Q: A phenylalanine sits on a short helix of the target, the guanine nucleotide exchange factor MSS4 homolog. How does this 64-residue minibinder meet it?

Target: MDGNNECSNKTETEPKHFEKEIEDGMNRRTIKCKYCQSVILTPGSGDYFERDFQLPLMKQKKEACPETECVSSFWVVKDMFTFQNVGFSNTVGTTKYLTCADCEAGPIGYHDLNTRISYVALNRVSHTN

Starting binder: QLLSQFSNEPRMLSPRELVIEKSKVFGMPEEEVKEKLREILSEIESGMTAREIAELFYEKFINQ

Backbone model:
């Protein structure tokens, strides 16, 4: 499904500034699940990256949602074994979605099976000390 | 790392936890387990149990 993962029409999709979370191109603070506060990434484990991607709407548990929204800011994780408490959900084409391993809230991002690179959406996680 | 001692429901095992578990189960070095898990990641789906993942791993890499 080439092309359907790009945002074709972008309005006010990234209103929050994440600039203070980025230090040397990496996450300055611990990244945690918004719902159960399980640790997803330790400081310095993700690299900041901007790209547009149509990500399914976030659910607190298990349900697939056919609706998507444009997400543009990601923490890139090149080695999936860097994650602390991330689970991989269903595969759609070459994309595997990421969830919290503890509460299954997600998708918090996606994993590209061809490149083996993972992307965690900044607006779908908490940044805390 | 979450302590499973308080969970009554199976949680999803993270890739890191899968490496540790499968290394112990199959007596395989962790780096080898990592590479093999990368190979079968597309076949691991939401809702698969640890037993089902172990069976997949066994069929792909042990019982050849």
């Amino acid at each position: 499904m080439d092309g359907n993962n790009e945002c074709s029409n972008k309005t006010e999709t990234e209103p929050k500034h994440f600039e203070k979370e980025i230090e040397d191109g990496m996450n300055r603070r611990t990244i945690k699940c918004k719902y159960c506060q399980s640790v997803i990434l330790t400081p310095g484990s993700g690299d900041y990256f901007e790209r547009d991607f149509q990500l399914p709407l976030m659910k607190q548990k298990k349900e697939a949602c056919p609706e998507t929204e444009c997400v543009s800011s990601f923490w890139v994780v090149k080695d999936m074994f860097t994650f602390q408490n991330v689970g991989f959900s269903n595969t759609v084409g070459t994309t595997k979605y990421l969830t919290c391993a503890d509460c299954e809230a997600g998708p918090i991002g996606y994993h590209d099976l061809n490149t083996r690179i993972s992307y965690v959406a900044l607006n779908r996680v908490s940044h805390t000390n | 790392q979450l302590l499973s001692q308080f969970s009554n429901e199976p949680r999803m095992l993270s890739p890191r936890e899968l490496v540790i578990e499968k290394s112990k189960v199959f007596g395989m070095p962790e780096e080898e387990v990592k590479e093999k898990l990368r190979e079968i990641l597309s076949e691991i789906e939401s809702g698969m149990t640890a037993r089902e993942i172990a069976e997949l791993f066994y069929e792909k890499f042990i019982n050849q």

A: That is Phe81, and the binder's first two helices gather around it. The second helix also covers the target's Met80 and Phe88, while binder loops reach the strands and loops nearby. All structures and binding outcomes here come from computation, not measurement.

Q: Is L41E, in the second helix, bad news for binding?

A: Yes, predicted binding weakens. The binder's Leu41 rests against the target's Met80, Phe88, Lys96, His111 and Leu113. With glutamate, no reliable pose emerges, probably because this largely greasy pocket disfavors a charge.

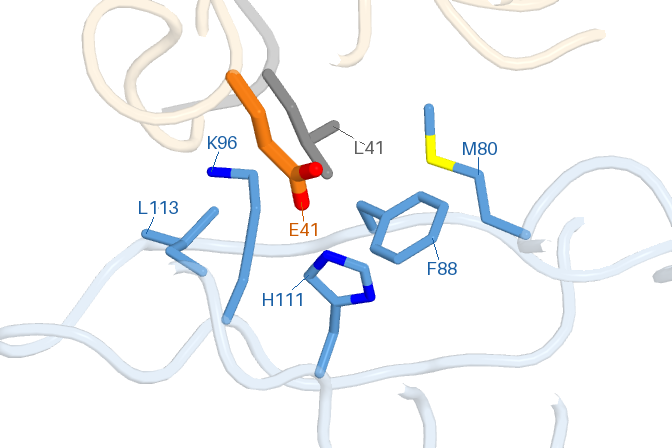
L41E overlaid on the earlier pose, with the old side chain gray, the new one orange, and target Met80, Phe88, Lys96, His111 and Leu113 blue. Throughout, dashed lines are the polar contacts of just the one model drawn; the text follows the consensus of the predictions, so the two can differ.

Q: Does K34G push affinity up or down?

A: Down, by prediction. The binder's Lys34 lies against the target's Phe81, and the glycine variant cannot be placed with confidence. Removing the side chain may both uncover that ring and loosen the second helix.

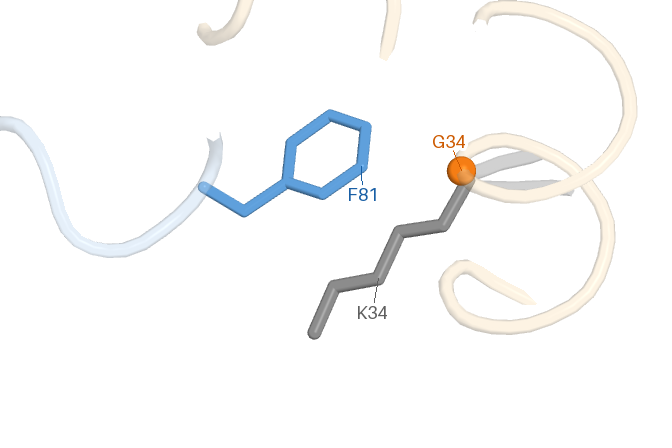
K34G overlaid on the earlier pose, beside target Phe81.

Q: Does the G47D variant bind less well than the running best?

A: No, it is predicted to bind better, and the edit stays. The binder's loop glycine has no lasting contact, whereas aspartate touches the target's Ser89 and hydrogen-bonds to its Asn90 backbone. Neighboring binder residues gain backbone bonds to target Thr91 and Lys96. Anchoring this loop seems to outweigh losses at binder Arg11 and Met12.

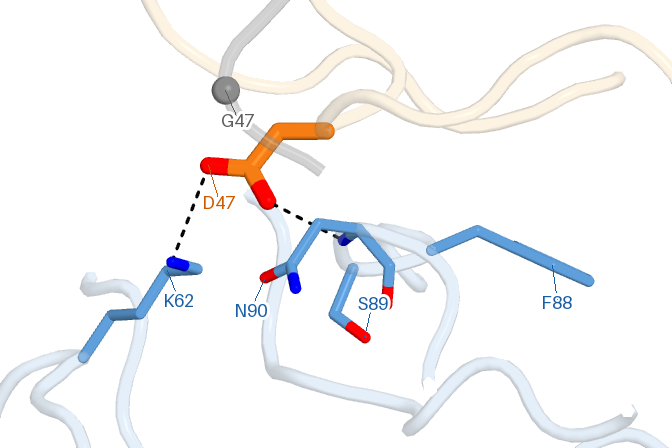
G47D near target Ser89 and Asn90, with the old binder overlaid on the new pose.

Q: Were the binder to carry S14Q, how would it fare?

A: Likely worse than the running best. Ser14, just before the binder's first helix, hydrogen-bonds to the target's Gln84 backbone. Glutamine instead bonds to target Asn85 and touches Ala101. The pose shifts and backbone bonds from binder residues 44 to 46 are lost, suggesting that the longer side chain fits awkwardly.

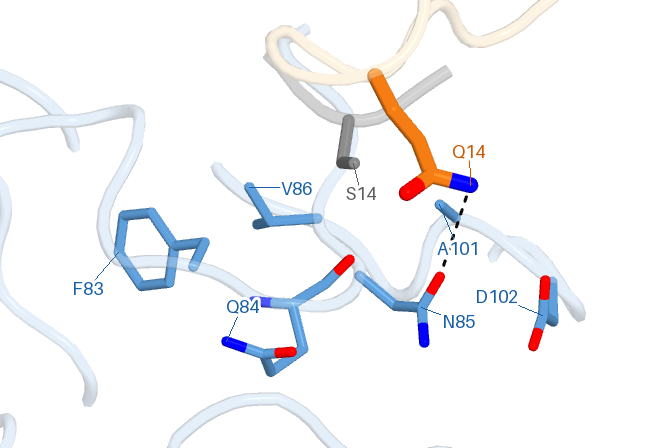
S14Q beside target Gln84, Asn85 and Ala101.

Q: Is S42P bad news for binding?

A: No, it brings a large predicted gain and is carried forward. Serine in the second helix only grazes the target's Leu113, while proline settles against it and makes a backbone hydrogen bond to target Thr91. The binder's Leu41 also regains target Phe88. A rigid, nonpolar ring plausibly seats this stretch better.

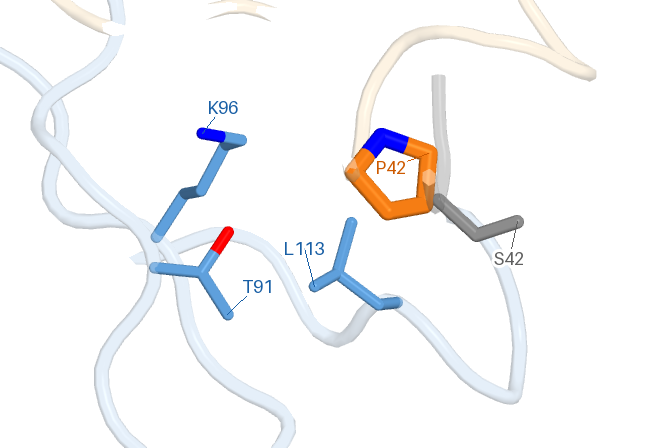
S42P beside target Thr91 and Leu113.

Q: Which way does R38L/I44M move affinity?

A: Down, in the model. Arg38, on the binder's second helix, forms a salt bridge with the target's Asp79, which leucine gives up while touching target Met80, Phe81 and Arg116. Methionine preserves the loop's backbone bond to target Lys96. The lost bridge is a reasonable suspect, but neither edit is tested alone.

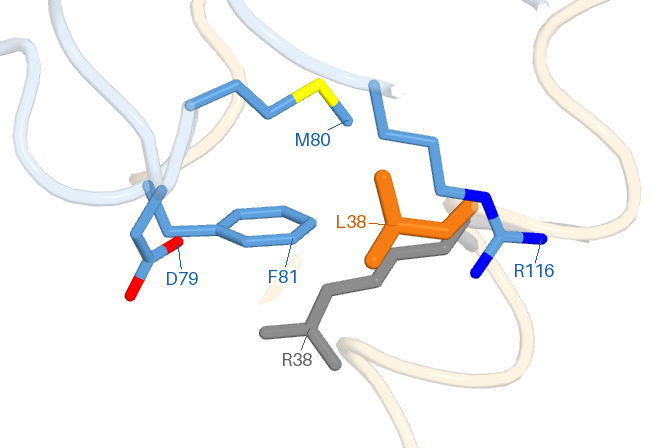
R38L among target Asp79, Met80, Phe81 and Arg116.

Q: Does the P42D variant bind less well than the running best?

A: Yes, it is expected to bind less well. Aspartate still touches the target's Leu113, but the backbone bond to its Thr91 disappears. A carboxylate is presumably a poorer neighbor for leucine, and it lacks proline's rigidity.

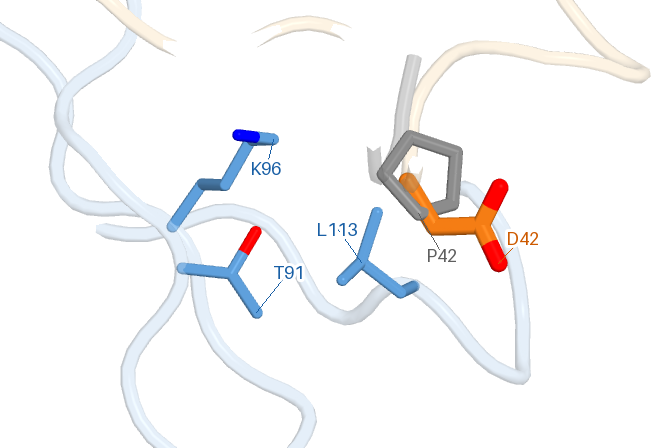
P42D beside target Thr91 and Leu113.

Q: How would a binder carrying I20E/S46A fare?

A: Likely better, and both edits join the running best. Binder position 20, in the first helix, has no persistent target contact before or after. In the loop, alanine gives up serine's side-chain bond to the target's Asn90 but keeps the backbone bond and the contact with target Ser89. These contacts don't explain the gain, and neither edit can take sole credit.

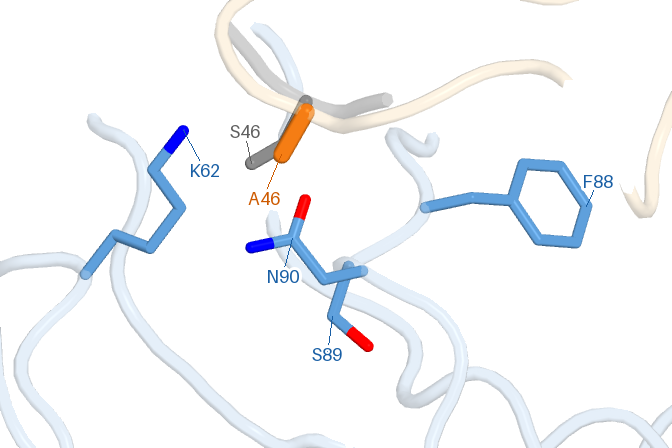
S46A beside target Ser89 and Asn90.

Q: Is R38K bad news for binding?

A: Yes, computed binding drops. Lysine keeps the salt bridge to the target's Asp79 and the contact with its Phe81, and also meets target Arg116. Charge alone seems insufficient: arginine's broad, flat tip may suit the carboxylate and ring better.

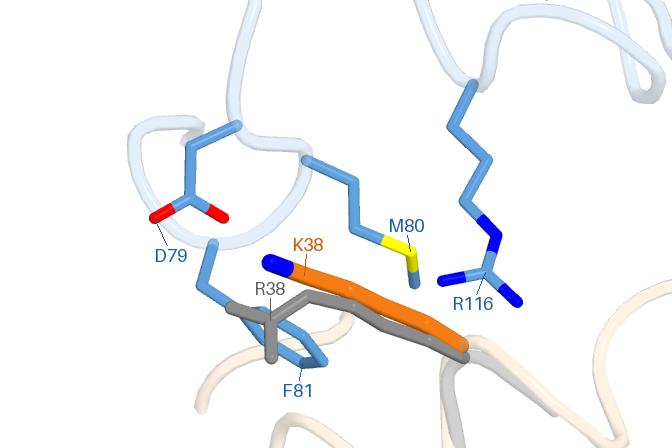
R38K among target Asp79, Phe81 and Arg116.

Q: Does L37V push affinity up or down?

A: Down, according to the prediction. Both side chains touch the target's Phe81, so the contacts say little. Valine is shorter and branches near the backbone, which may make it a poorer fit in the second helix.

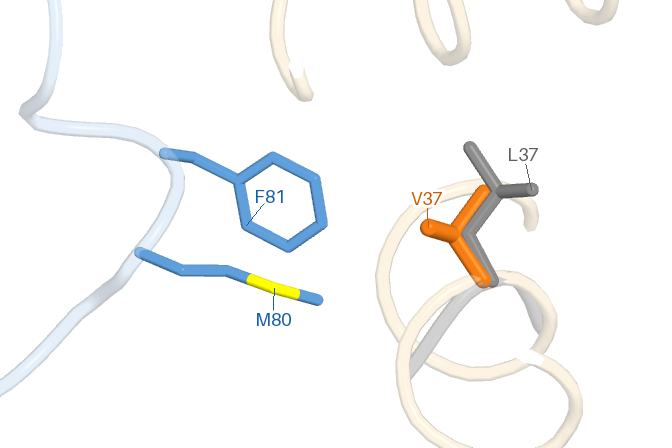
L37V beside target Met80 and Phe81.

Q: Does the R38E variant bind less well than the running best?

A: Yes, less well in the model. Glutamate stays against the target's Phe81 and pairs with its Arg116, but puts negative charge beside target Asp79. The new salt bridge apparently fails to offset turning an attraction into a repulsion.

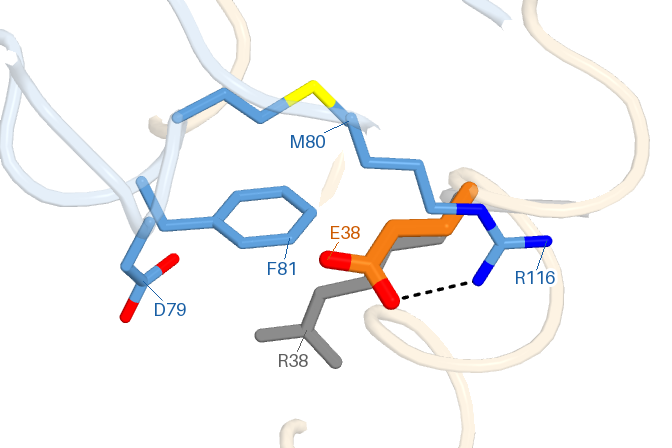
R38E among target Asp79, Phe81 and Arg116.

Q: Were the binder to carry L41V, how would it compare?

A: Likely on par with the running best, which keeps leucine. Valine holds on to the target's Met80, Phe88 and Lys96 but no longer reaches His111 or Leu113, and binder Pro42 loses its bond to target Thr91. Nonpolar contact with the retained part of the pocket may be what matters most.

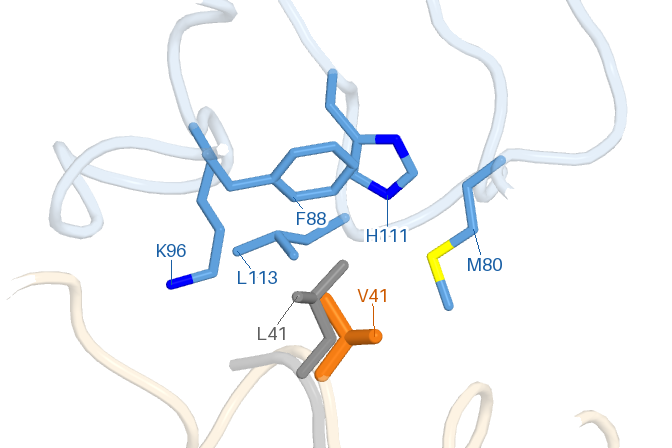
L41V among target Met80, Phe88, Lys96, His111 and Leu113.

Q: Is I44F bad news for binding?

A: Yes, predicted binding is weaker. The backbone bond to the target's Lys96 survives, but the binder's neighboring Glu45 loses its salt bridge to that lysine and its hydrogen bond to target Thr91. The bulky ring may disturb the loop.

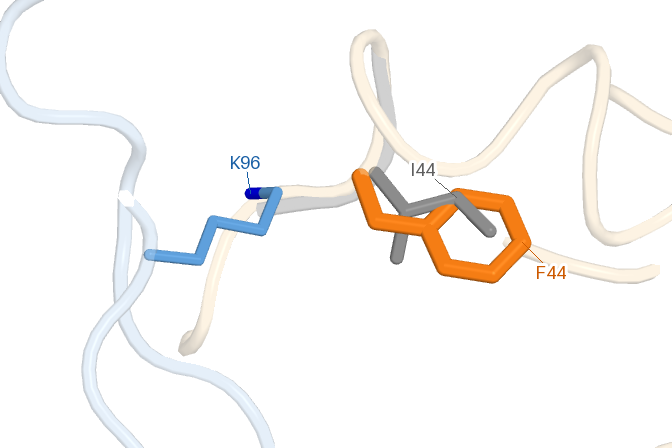
I44F beside target Lys96.

Q: Does K34F/L41W send affinity up or down?

A: Sharply down, by prediction. The original side chains touch the target's Phe81 and the pocket around its Met80, respectively, and the variant has no dependable pose. Tryptophan may overfill the pocket, though its effect cannot be separated from that of K34F.

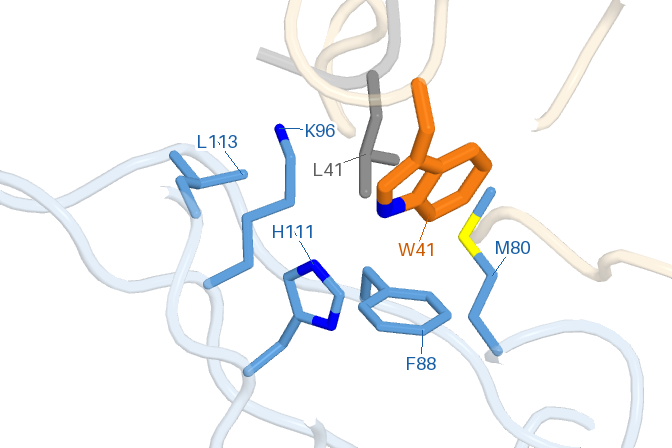
L41W with target Met80, Phe88, Lys96, His111 and Leu113.

Q: Does the L37M/R38D variant bind less well than the running best?

A: Yes, it is modelled to bind far less well. Methionine only brushes the target's Met80, and aspartate lies against its Arg116. Both positions let go of target Phe81, and the bridge to Asp79 vanishes, so either edit or both could be responsible.

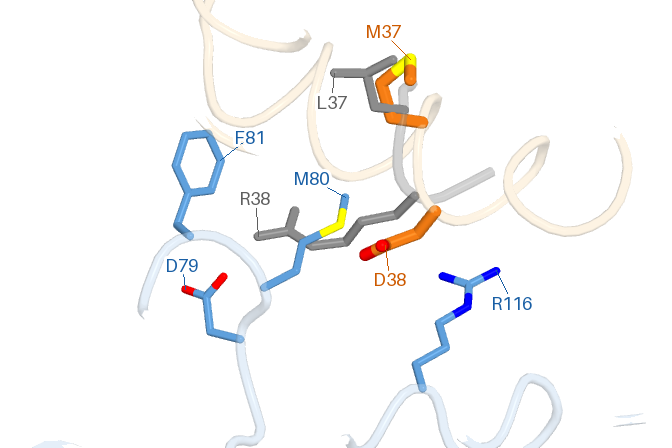
L37M/R38D near target Asp79, Met80, Phe81 and Arg116.

Q: How would the binder fare with R16D?

A: Likely worse than the running best. Arg16, on the binder's first helix, hydrogen-bonds to the backbone of the target's Phe81 and Phe83 and leans on its Gln84. Aspartate scarcely reaches either phenylalanine. It is probably too short, and it cannot donate hydrogen bonds to backbone carbonyls.

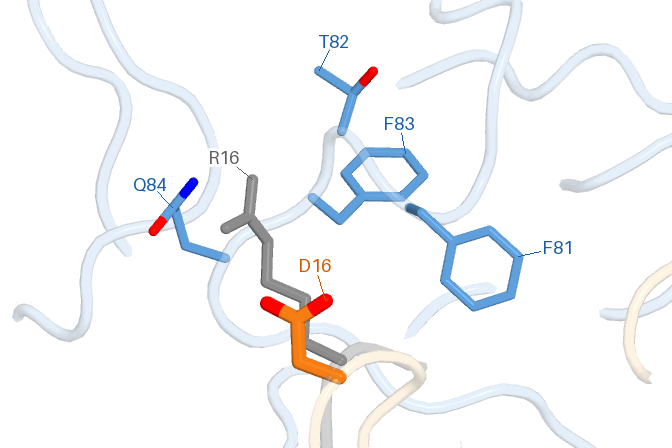
R16D beside target Phe81, Phe83 and Gln84.

Q: Is L41E bad news when made on the current running best?

A: Yes, the predicted loss is large. Glutamate forms a salt bridge with the target's Lys96 and a hydrogen bond with its His111, but gives up leucine's contacts with target Phe88 and Leu113. The binder's Glu45 also loses its own bridge to that lysine. The new polar bonds seemingly cannot repay the cost of burying a charge.

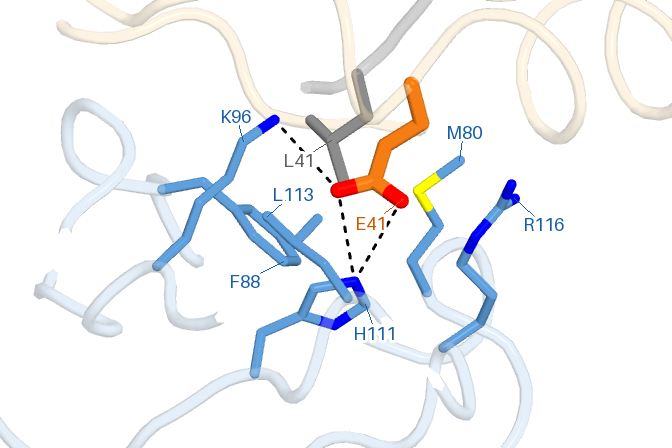
L41E among target Met80, Phe88, Lys96, His111 and Leu113.

Q: Which design comes out best overall?

A: The one carrying I20E/S42P/S46A/G47D. It is predicted to bind far better than the start, with a confidently modelled interface, although its Asp47 no longer shows a steady target contact.

Final binder: QLLSQFSNEPRMLSPRELVEEKSKVFGMPEEEVKEKLREILPEIEADMTAREIAELFYEKFINQ

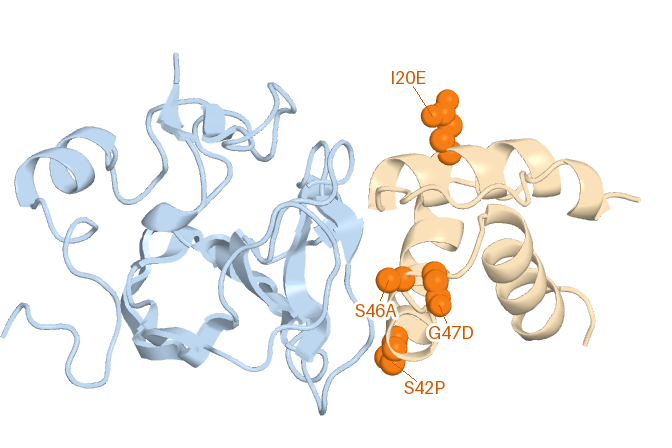
The final complex, with the target pale blue, the binder pale orange and the side chains of I20E/S42P/S46A/G47D as orange spheres.

Q: What does this target want from a binder?

A: The predictions favor surrounding the target's Phe81 with binder Pro15, Val19, Lys34 and Leu37, along with arginine at 16 to reach the target backbone and at 38 to pair with target Asp79. They favor a modest aliphatic side chain, leucine or valine, at binder position 41, and proline at 42 against target Leu113. The following binder loop does best with Ile44, Glu45, Ala46 and Asp47, lying along target Ser89 to Thr91 and Lys96, largely through backbone bonds.

On the binder, the predictions disfavor glutamate at 41, acidic residues at 16, 38 or 42, and even lysine at 38. They also count against glycine at 34, valine at 37, and extra bulk at 14, 44 and possibly 41.